Nanobody mutations at an interface with anti-sigma F factor

The target was anti-sigma F factor from Bacillota: MDYTYQGSICSDLGLVKNFVENILERLDKVIDDKDAIFEIKLIINELIINSIFHGNKYIESKKVQLGIELKNNKLVIYVKDEGTGIHYDFESYNPMELKCRGRGLVLVEGLSDELILDRNTVTAVKYLS

The starting nanobody, numbered sequentially rather than by an antibody scheme, was: QVQLQESGGGLVQAGGSLRLSCTASGRTIDRYAMGWFRQAPGKDREFVAAISGSGVYTDNAGSVKGRFTISRDNAKNTVYLQMNSLKPEDTAVYYCAATSSKVIIPGGNFDYWGQGTQVTVSS

Predicted structure:
Amino acid sequence: MDYTYQGSICSDLGLVKNFVENILERLDKVIDDKDAIFEIKLIINELIINSIFHGNKYIESKKVQLGIELKNNKLVIYVKDEGTGIHYDFESYNPMELKCRGRGLVLVEGLSDELILDRNTVTAVKYLS
Amino acid sequence: QVQLQESGGGLVQAGGSLRLSCTASGRTIDRYAMGWFRQAPGKDREFVAAISGSGVYTDNAGSVKGRFTISRDNAKNTVYLQMNSLKPEDTAVYYCAATSSKVIIPGGNFDYWGQGTQVTVSS
């Protein structure tokens, strides 16, 4: 079952609930597992909130872009903001970077099979059984 | 516990192409992020390319963007670096690297390293 979505939202927490619920209504049509839908909801919420708060600093004119791709039971969710992103150095990688972005990314890491932190884009990969 | 072995290095003329291979043993690498790094004489080791465990994400250093492509074949437990349009400044020892971390920062710290393979590009 294949699915793709591309969309964006302003950095306004008041808009997040409806934005996410509209996406979940579409995903629920292609994913039958209620536990998976709940976990996907948590991932999407935390990724968007992380970008609004840590990336865009609640600057409402700054956008958060969301992409979702489902193919062959591999779900890819990415969120891109307009912030400076996660800085890294080859010799100074620090697992505390995840904790510095708040407890939401720790939750996403726990619910995902893979989490990629590339500057102002965070990508979560989840294999659906 | 994963061991990495690079191959495919050698001497090539500028403008030529070369494909490096990195075969893993000890464990399957299907959930490992993999990377290629290089070190020229007298310089620090530098990032070249990375690919996530799923293959969903790839990245390249700016100096090789458009010329080098990283890929993986999990059935062969192998990662590749296709190098096109080679330049003398690409001359270096190329190292394969791996991490089992679920959290991947491209160009970040990798846990496992190969012995390296020499690539020499003549003008």
């Amino acid at each position: 079952m294949d699915y793709t979505y591309q969309g964006s939202i302003c950095s306004d927490l008041g808009l997040v609930k409806n934005f996410v619920e509209n996406i979940l209504e579409r995903l629920d049509k292609v994913i039958d597992d209620k536990d998976a839908i709940f976990e996907i909801k948590l991932i999407i919420n935390e990724l968007i909130i992380n970008s609004i708060f840590h990336g865009n600093k609640y600057i409402e004119s700054k956008k958060v872009q969301l992409g979702i791709e489902l193919k062959n039971n591999k779900l890819v969710i990415y969120v891109k903001d307009e912030g400076t992103g996660i800085h890294y150095d080859f010799e100074s990688y620090n697992p505390m970077e995840l904790k510095c972005r708040g407890r939401g990314l720790v939750l996403v890491e726990g619910l995902s099979d893979e989490l990629i932190l590339d500057r102002n884009t965070v990508t979560a990969v989840k294999y659906l059984s | 516990q994963v061991q990495l072995q690079e191959s495919g290095g050698g001497l090539v003329q500028a403008g030529g192409s070369l494909r490096l291979s990195c075969t893993a043993s000890g464990r399957t690498i299907d959930r490992y992020a993999m990377g290629w790094f290089r070190q020229a004489p007298g310089k620090d080791r530098e990032f070249v390319a990375a690919i996530s465990g799923s293959g969903v994400y790839t990245d390249n250093a700016g100096s090789v963007k458009g010329r080098f492509t990283i890929s993986r074949d999990n059935a062969k437990n192998t990662v590749y670096l296709q190098m096109n349009s080679l330049k003398p400044e690409d001359t270096a020892v190329y190292y394969c690297a791996a991490t089992s971390s679920k959290v991947i920062i491209p160009g970040g710290n990798f846990d496992y390293w190969g012995q390296g393979t020499q690539v020499t590009v003549s003008s």

All structures and binding outcomes described here were computed, and none was measured.

1. Changing Val103 to Ile and Ile104 to Thr in the nanobody's CDR3 was predicted to leave binding about the same. Ile103 kept the valine's contacts with target Glu109 and Leu117 and added Leu115. Thr104 lost the packing on target Glu114 but still met Ile116 and retained the backbone hydrogen bonds to Leu115 and Leu117, which may explain the tolerance. The starting design remained the parent.

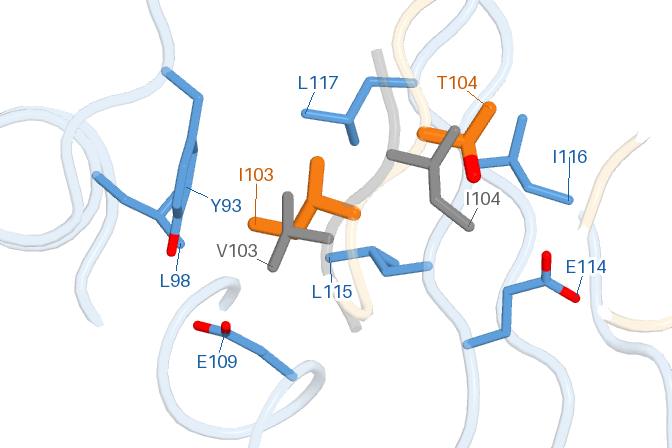
Val103 to Ile and Ile104 to Thr near target Glu109 and Glu114 through Leu117, with old side chains gray, new ones orange and target residues blue. The close-ups each come from a single predicted structure, whose polar contacts are dashed; the text counts only contacts that most of the models share.

2. Val103 to Trp was predicted to impair binding severely. The valine had rested against target Glu109 and Leu117, whereas the mutant could not be placed reliably on the target. Since isoleucine had been tolerated, the site probably had room for a little more bulk but not for an indole ring.

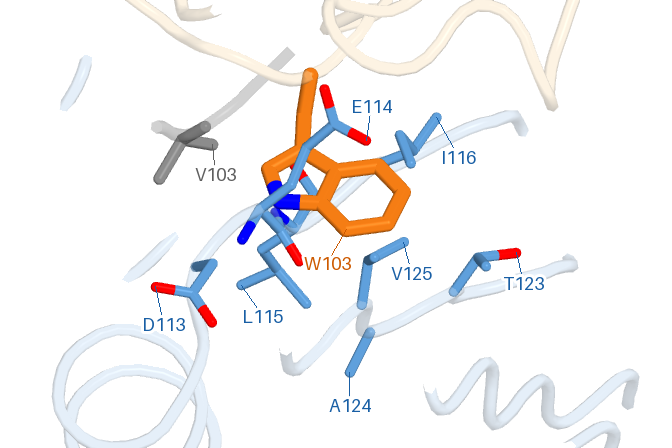
Val103 to Trp, laid onto the parent's pose, with target Asp113 through Ile116 and Thr123 through Val125.

3. Asn109 to Asp, in CDR3, was predicted to improve binding, and this mutant became the parent. The asparagine had packed against target Tyr93, while the aspartate only grazed Phe90. In CDR2, Ser54 gained contact with target Val125, Val56 exchanged target Lys74 for Ile116, Ser52 lost its packing on Ile116, and Tyr57 lost its hydrogen bond to target Asp118. These mixed shifts offered no clear explanation for the gain.

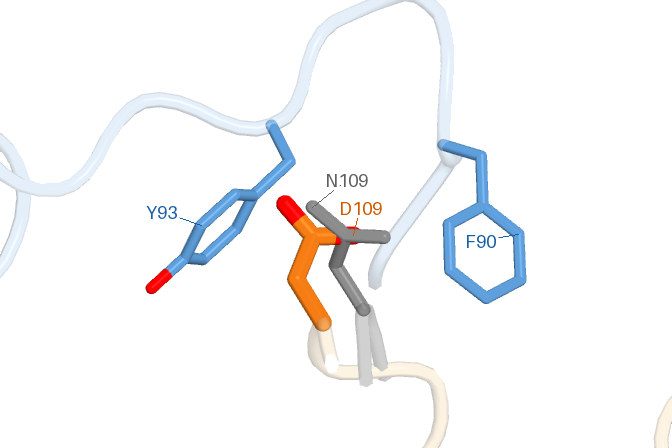
Nanobody Asn109 to Asp, with target Phe90 and Tyr93.

4. Together, Arg31 to Val in CDR1 and Ile104 to Asp were predicted to impair binding greatly. In the parent, Arg31 formed a salt bridge with target Asp113 and lay against Tyr127, while Ile104 packed on target Glu114 and Ile116. The mutant gave no dependable complex. Losing the salt bridge or placing a carboxylate near Glu114 could each have been costly, but their effects were not separated.

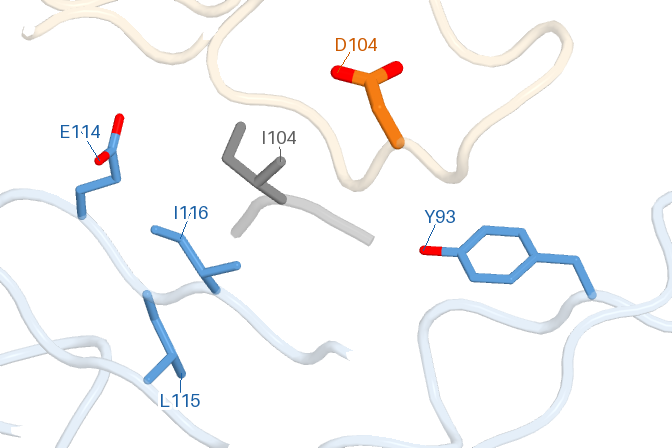
Ile104 to Asp, laid onto the parent's pose, with target Tyr93, Glu114, Leu115 and Ile116.

5. Arg31 to Lys was predicted to impair binding. Although still positive, the lysine held neither the salt bridge to target Asp113 nor the contact with Tyr127, and nanobody Ser54 lost contacts with target Lys74 and Val125. Charge alone seemed insufficient: arginine's longer reach and flat guanidinium group probably suited the neighboring carboxylate and aromatic ring.

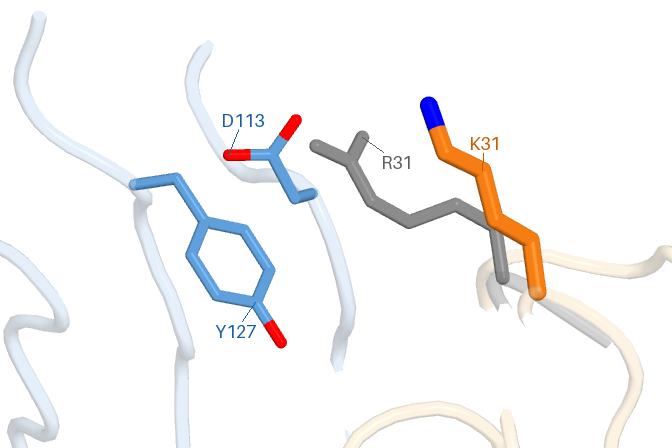
Arg31 to Lys, with target Asp113 and Tyr127.

6. With Gly53 to Ser, in CDR2, predicted binding was essentially unchanged. The serine kept the backbone hydrogen bond to target Glu114 and added one from its hydroxyl, while nanobody Lys102 gained a salt bridge to target Glu109. The new polar contacts may only have repaid the cost of displacing water. The mutation was not retained.

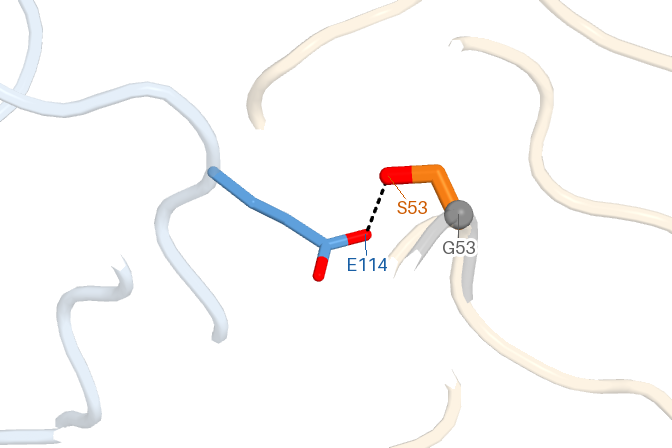
Gly53 to Ser, with target Glu114.

7. Ile29 to Val, in CDR1, made no appreciable difference to predicted binding. Neither residue touched the target consistently, so trimming one carbon apparently mattered little to the interface. The parent kept its isoleucine.

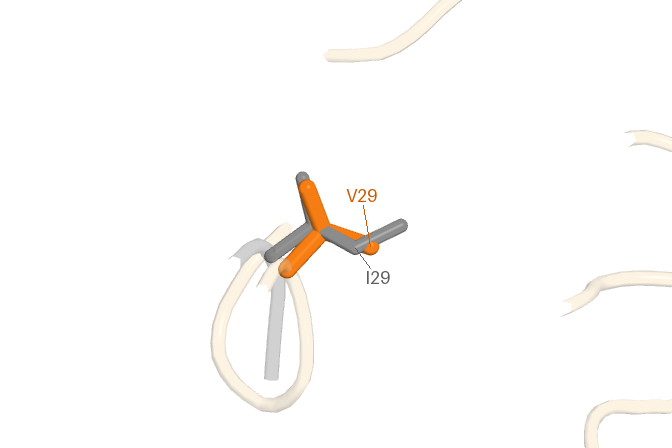
Ile29 to Val, with no target residue near enough to be drawn.

8. Gly107 to Ala, in CDR3, was predicted to impair binding sharply. Both residues merely brushed target Phe90, so the local contacts did not explain the loss. Farther away, nanobody Ser52 lost a hydrogen bond to target Glu114, and Val56 lost its packing on target Ile116. Glycine may have permitted a loop shape that alanine disfavored.

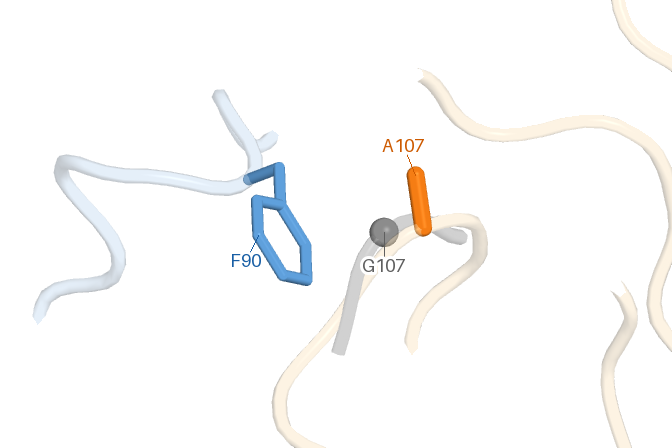
Gly107 to Ala, with target Phe90.

9. Pairing Ser54 to Tyr in CDR2 with Gly108 to Ile in CDR3 was predicted to impair binding severely. Ser54 had hydrogen-bonded to target Lys74 and Glu114 and packed on Val125, whereas Gly108 had scarcely reached target Phe90. No convincing bound arrangement emerged. Both mutations added considerable bulk, and either could have been responsible.

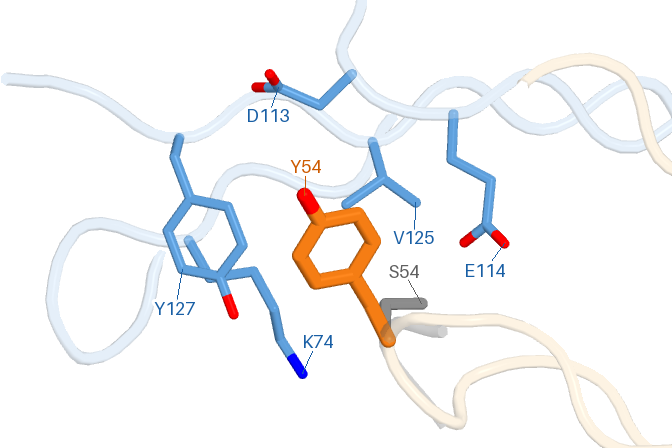
Ser54 to Tyr, with target Lys74, Glu114, Val125 and Tyr127.

10. Val56 to Ser, in CDR2, was predicted to impair binding greatly. The valine had covered a hydrophobic patch formed by Val76, Ile116 and Val125 on the target's strands, and the mutant's position on the target was uncertain. A small polar side chain was presumably a poor match for this nonpolar surface.

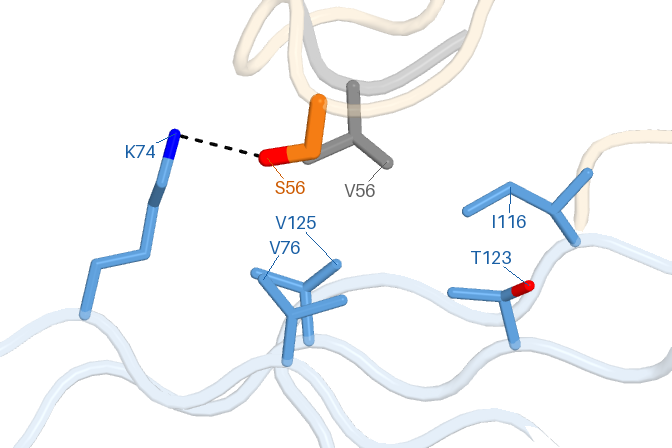
Val56 to Ser, with target Val76, Ile116 and Val125.

11. Changing Pro106 to Ala in CDR3 was predicted to impair binding. The proline had leaned on target Asp118, while the alanine made only glancing contact with Leu117. The ring probably supplied both packing surface and a useful restraint on the loop.

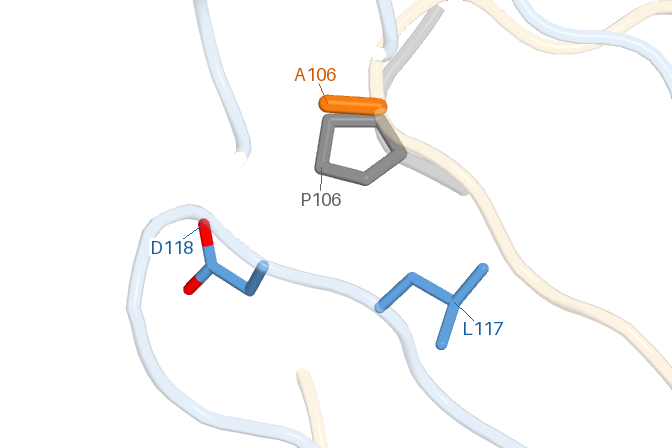
Pro106 to Ala, with target Leu117 and Asp118.

12. For Ser52 to Asn in CDR2 combined with Gly108 to Arg, the prediction was greatly impaired binding. Ser52 had hydrogen-bonded to target Glu114, and Gly108 had lightly touched Phe90, but the mutant had no trustworthy pose to compare. Both mutants with a large residue at 108 fared badly, hinting at a need for glycine, although each carried another mutation that could account for the result.

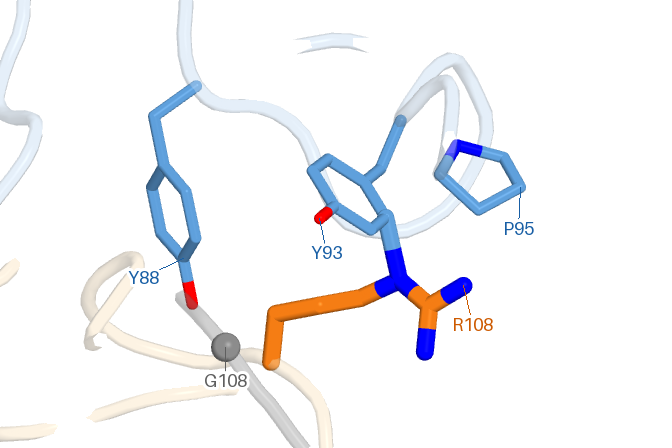
Gly108 to Arg, with target Tyr88, Tyr93 and Pro95.

13. Lys102 to Ile, in CDR3, was predicted to impair binding severely. The lysine had hydrogen-bonded to the backbone of target Glu109 and Ser112, packed on Glu109 and Asp113, and paired its own backbone with that of target Leu115. The mutant could not be positioned with confidence. Lysine's amine likely suited the carbonyls exposed where the target's helix gave way to a loop, and an isoleucine side chain had no donor to offer them.

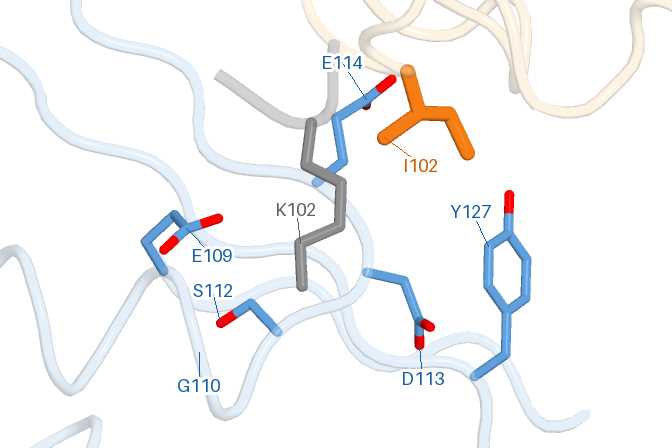
Lys102 to Ile, laid onto the parent's pose, with target Glu109, Ser112 and Asp113.

14. Gly55 to Glu in CDR2 and Ile105 to Thr in CDR3 were jointly predicted to improve binding, and both passed into the new parent. Position 55 had no stable target contact before or after. Thr105 still packed on target Leu117 but gave up the isoleucine's contacts with Tyr88 and Tyr93, and nanobody Tyr57 lost its packing on target Asp118. These losses did not explain the improvement, which could not be assigned to either mutation.

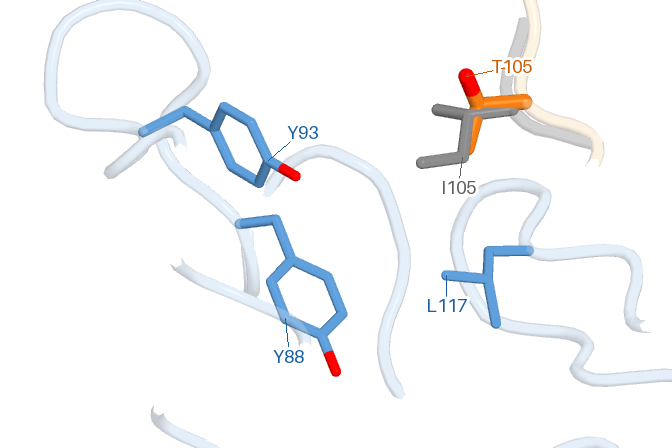
Ile105 to Thr, with target Tyr88, Tyr93 and Leu117.

15. Ser54 to Met was predicted to impair binding greatly. The serine had hydrogen-bonded to target Lys74 and Glu114 and touched Val125, but methionine yielded no reliable complex. As the earlier tyrosine mutant had hinted, this position seemed to favor a small side chain that could bring a hydroxyl to Glu114.

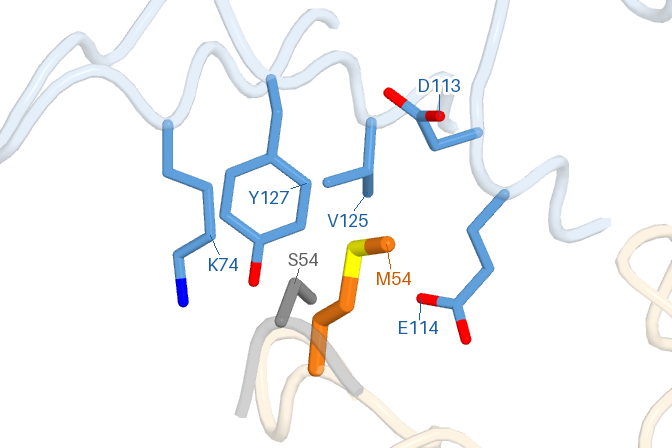
Ser54 to Met, with target Lys74, Glu114 and Val125.

16. Ala33 to Arg, in CDR1, was predicted to improve binding and was retained. Neither residue made lasting contact with the target. However, nanobody Tyr57 regained its hydrogen bond and packing with target Asp118, and Ile104 gained packing on target Glu114. The benefit may have been indirect, arising from loop positioning or from longer-range attraction to this acidic strand.

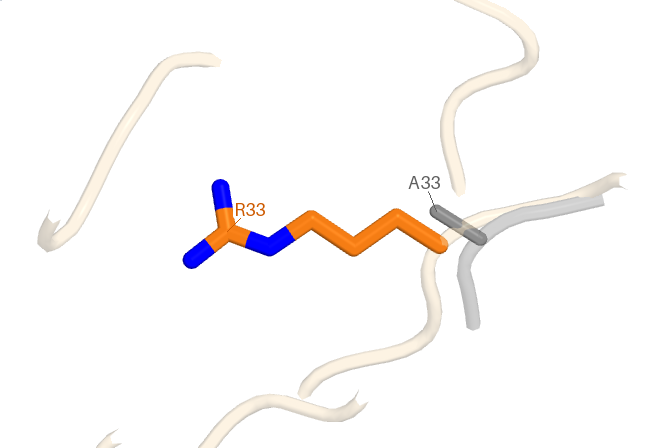
Ala33 to Arg, with no target residue near enough to be drawn.

The best design combined Ala33 to Arg, Gly55 to Glu, Ile105 to Thr and Asn109 to Asp. It had a confidently modelled interface and was predicted to bind far better than the starting nanobody.

Its sequence was: QVQLQESGGGLVQAGGSLRLSCTASGRTIDRYRMGWFRQAPGKDREFVAAISGSEVYTDNAGSVKGRFTISRDNAKNTVYLQMNSLKPEDTAVYYCAATSSKVITPGGDFDYWGQGTQVTVSS

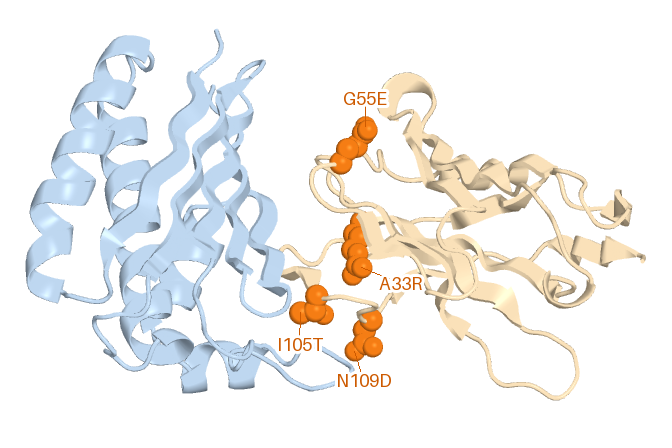
The final complex, with the target pale blue, the nanobody pale orange and the side chains that differ from the start as orange spheres.

The predictions favored a binder built around the target strand from Asp113 to Asp118. In CDR3, Lys102 and Ile104 paired with that strand's backbone, supported by lysine's amine at 102, a modest aliphatic side chain at 103 and proline at 106. CDR1 presented Arg31 to target Asp113 and Tyr127. CDR2 offered the backbone at 53 and the small, polar Ser54 to target Glu114, hydrophobic Val56 to the target's nonpolar patch, and Tyr57 to target Ile116 and Asp118.

The predicted gains came from mutations outside this set, mostly at positions with little direct contact. The changes to avoid, by the same predictions, were large side chains at nanobody positions 54 and 103, a small polar one at 56, and the loss of Arg31, Lys102, Pro106 or Gly107. Asparagine at 52, an acid at 104 and bulk at 108 were also suspect, though each was tested only alongside another mutation.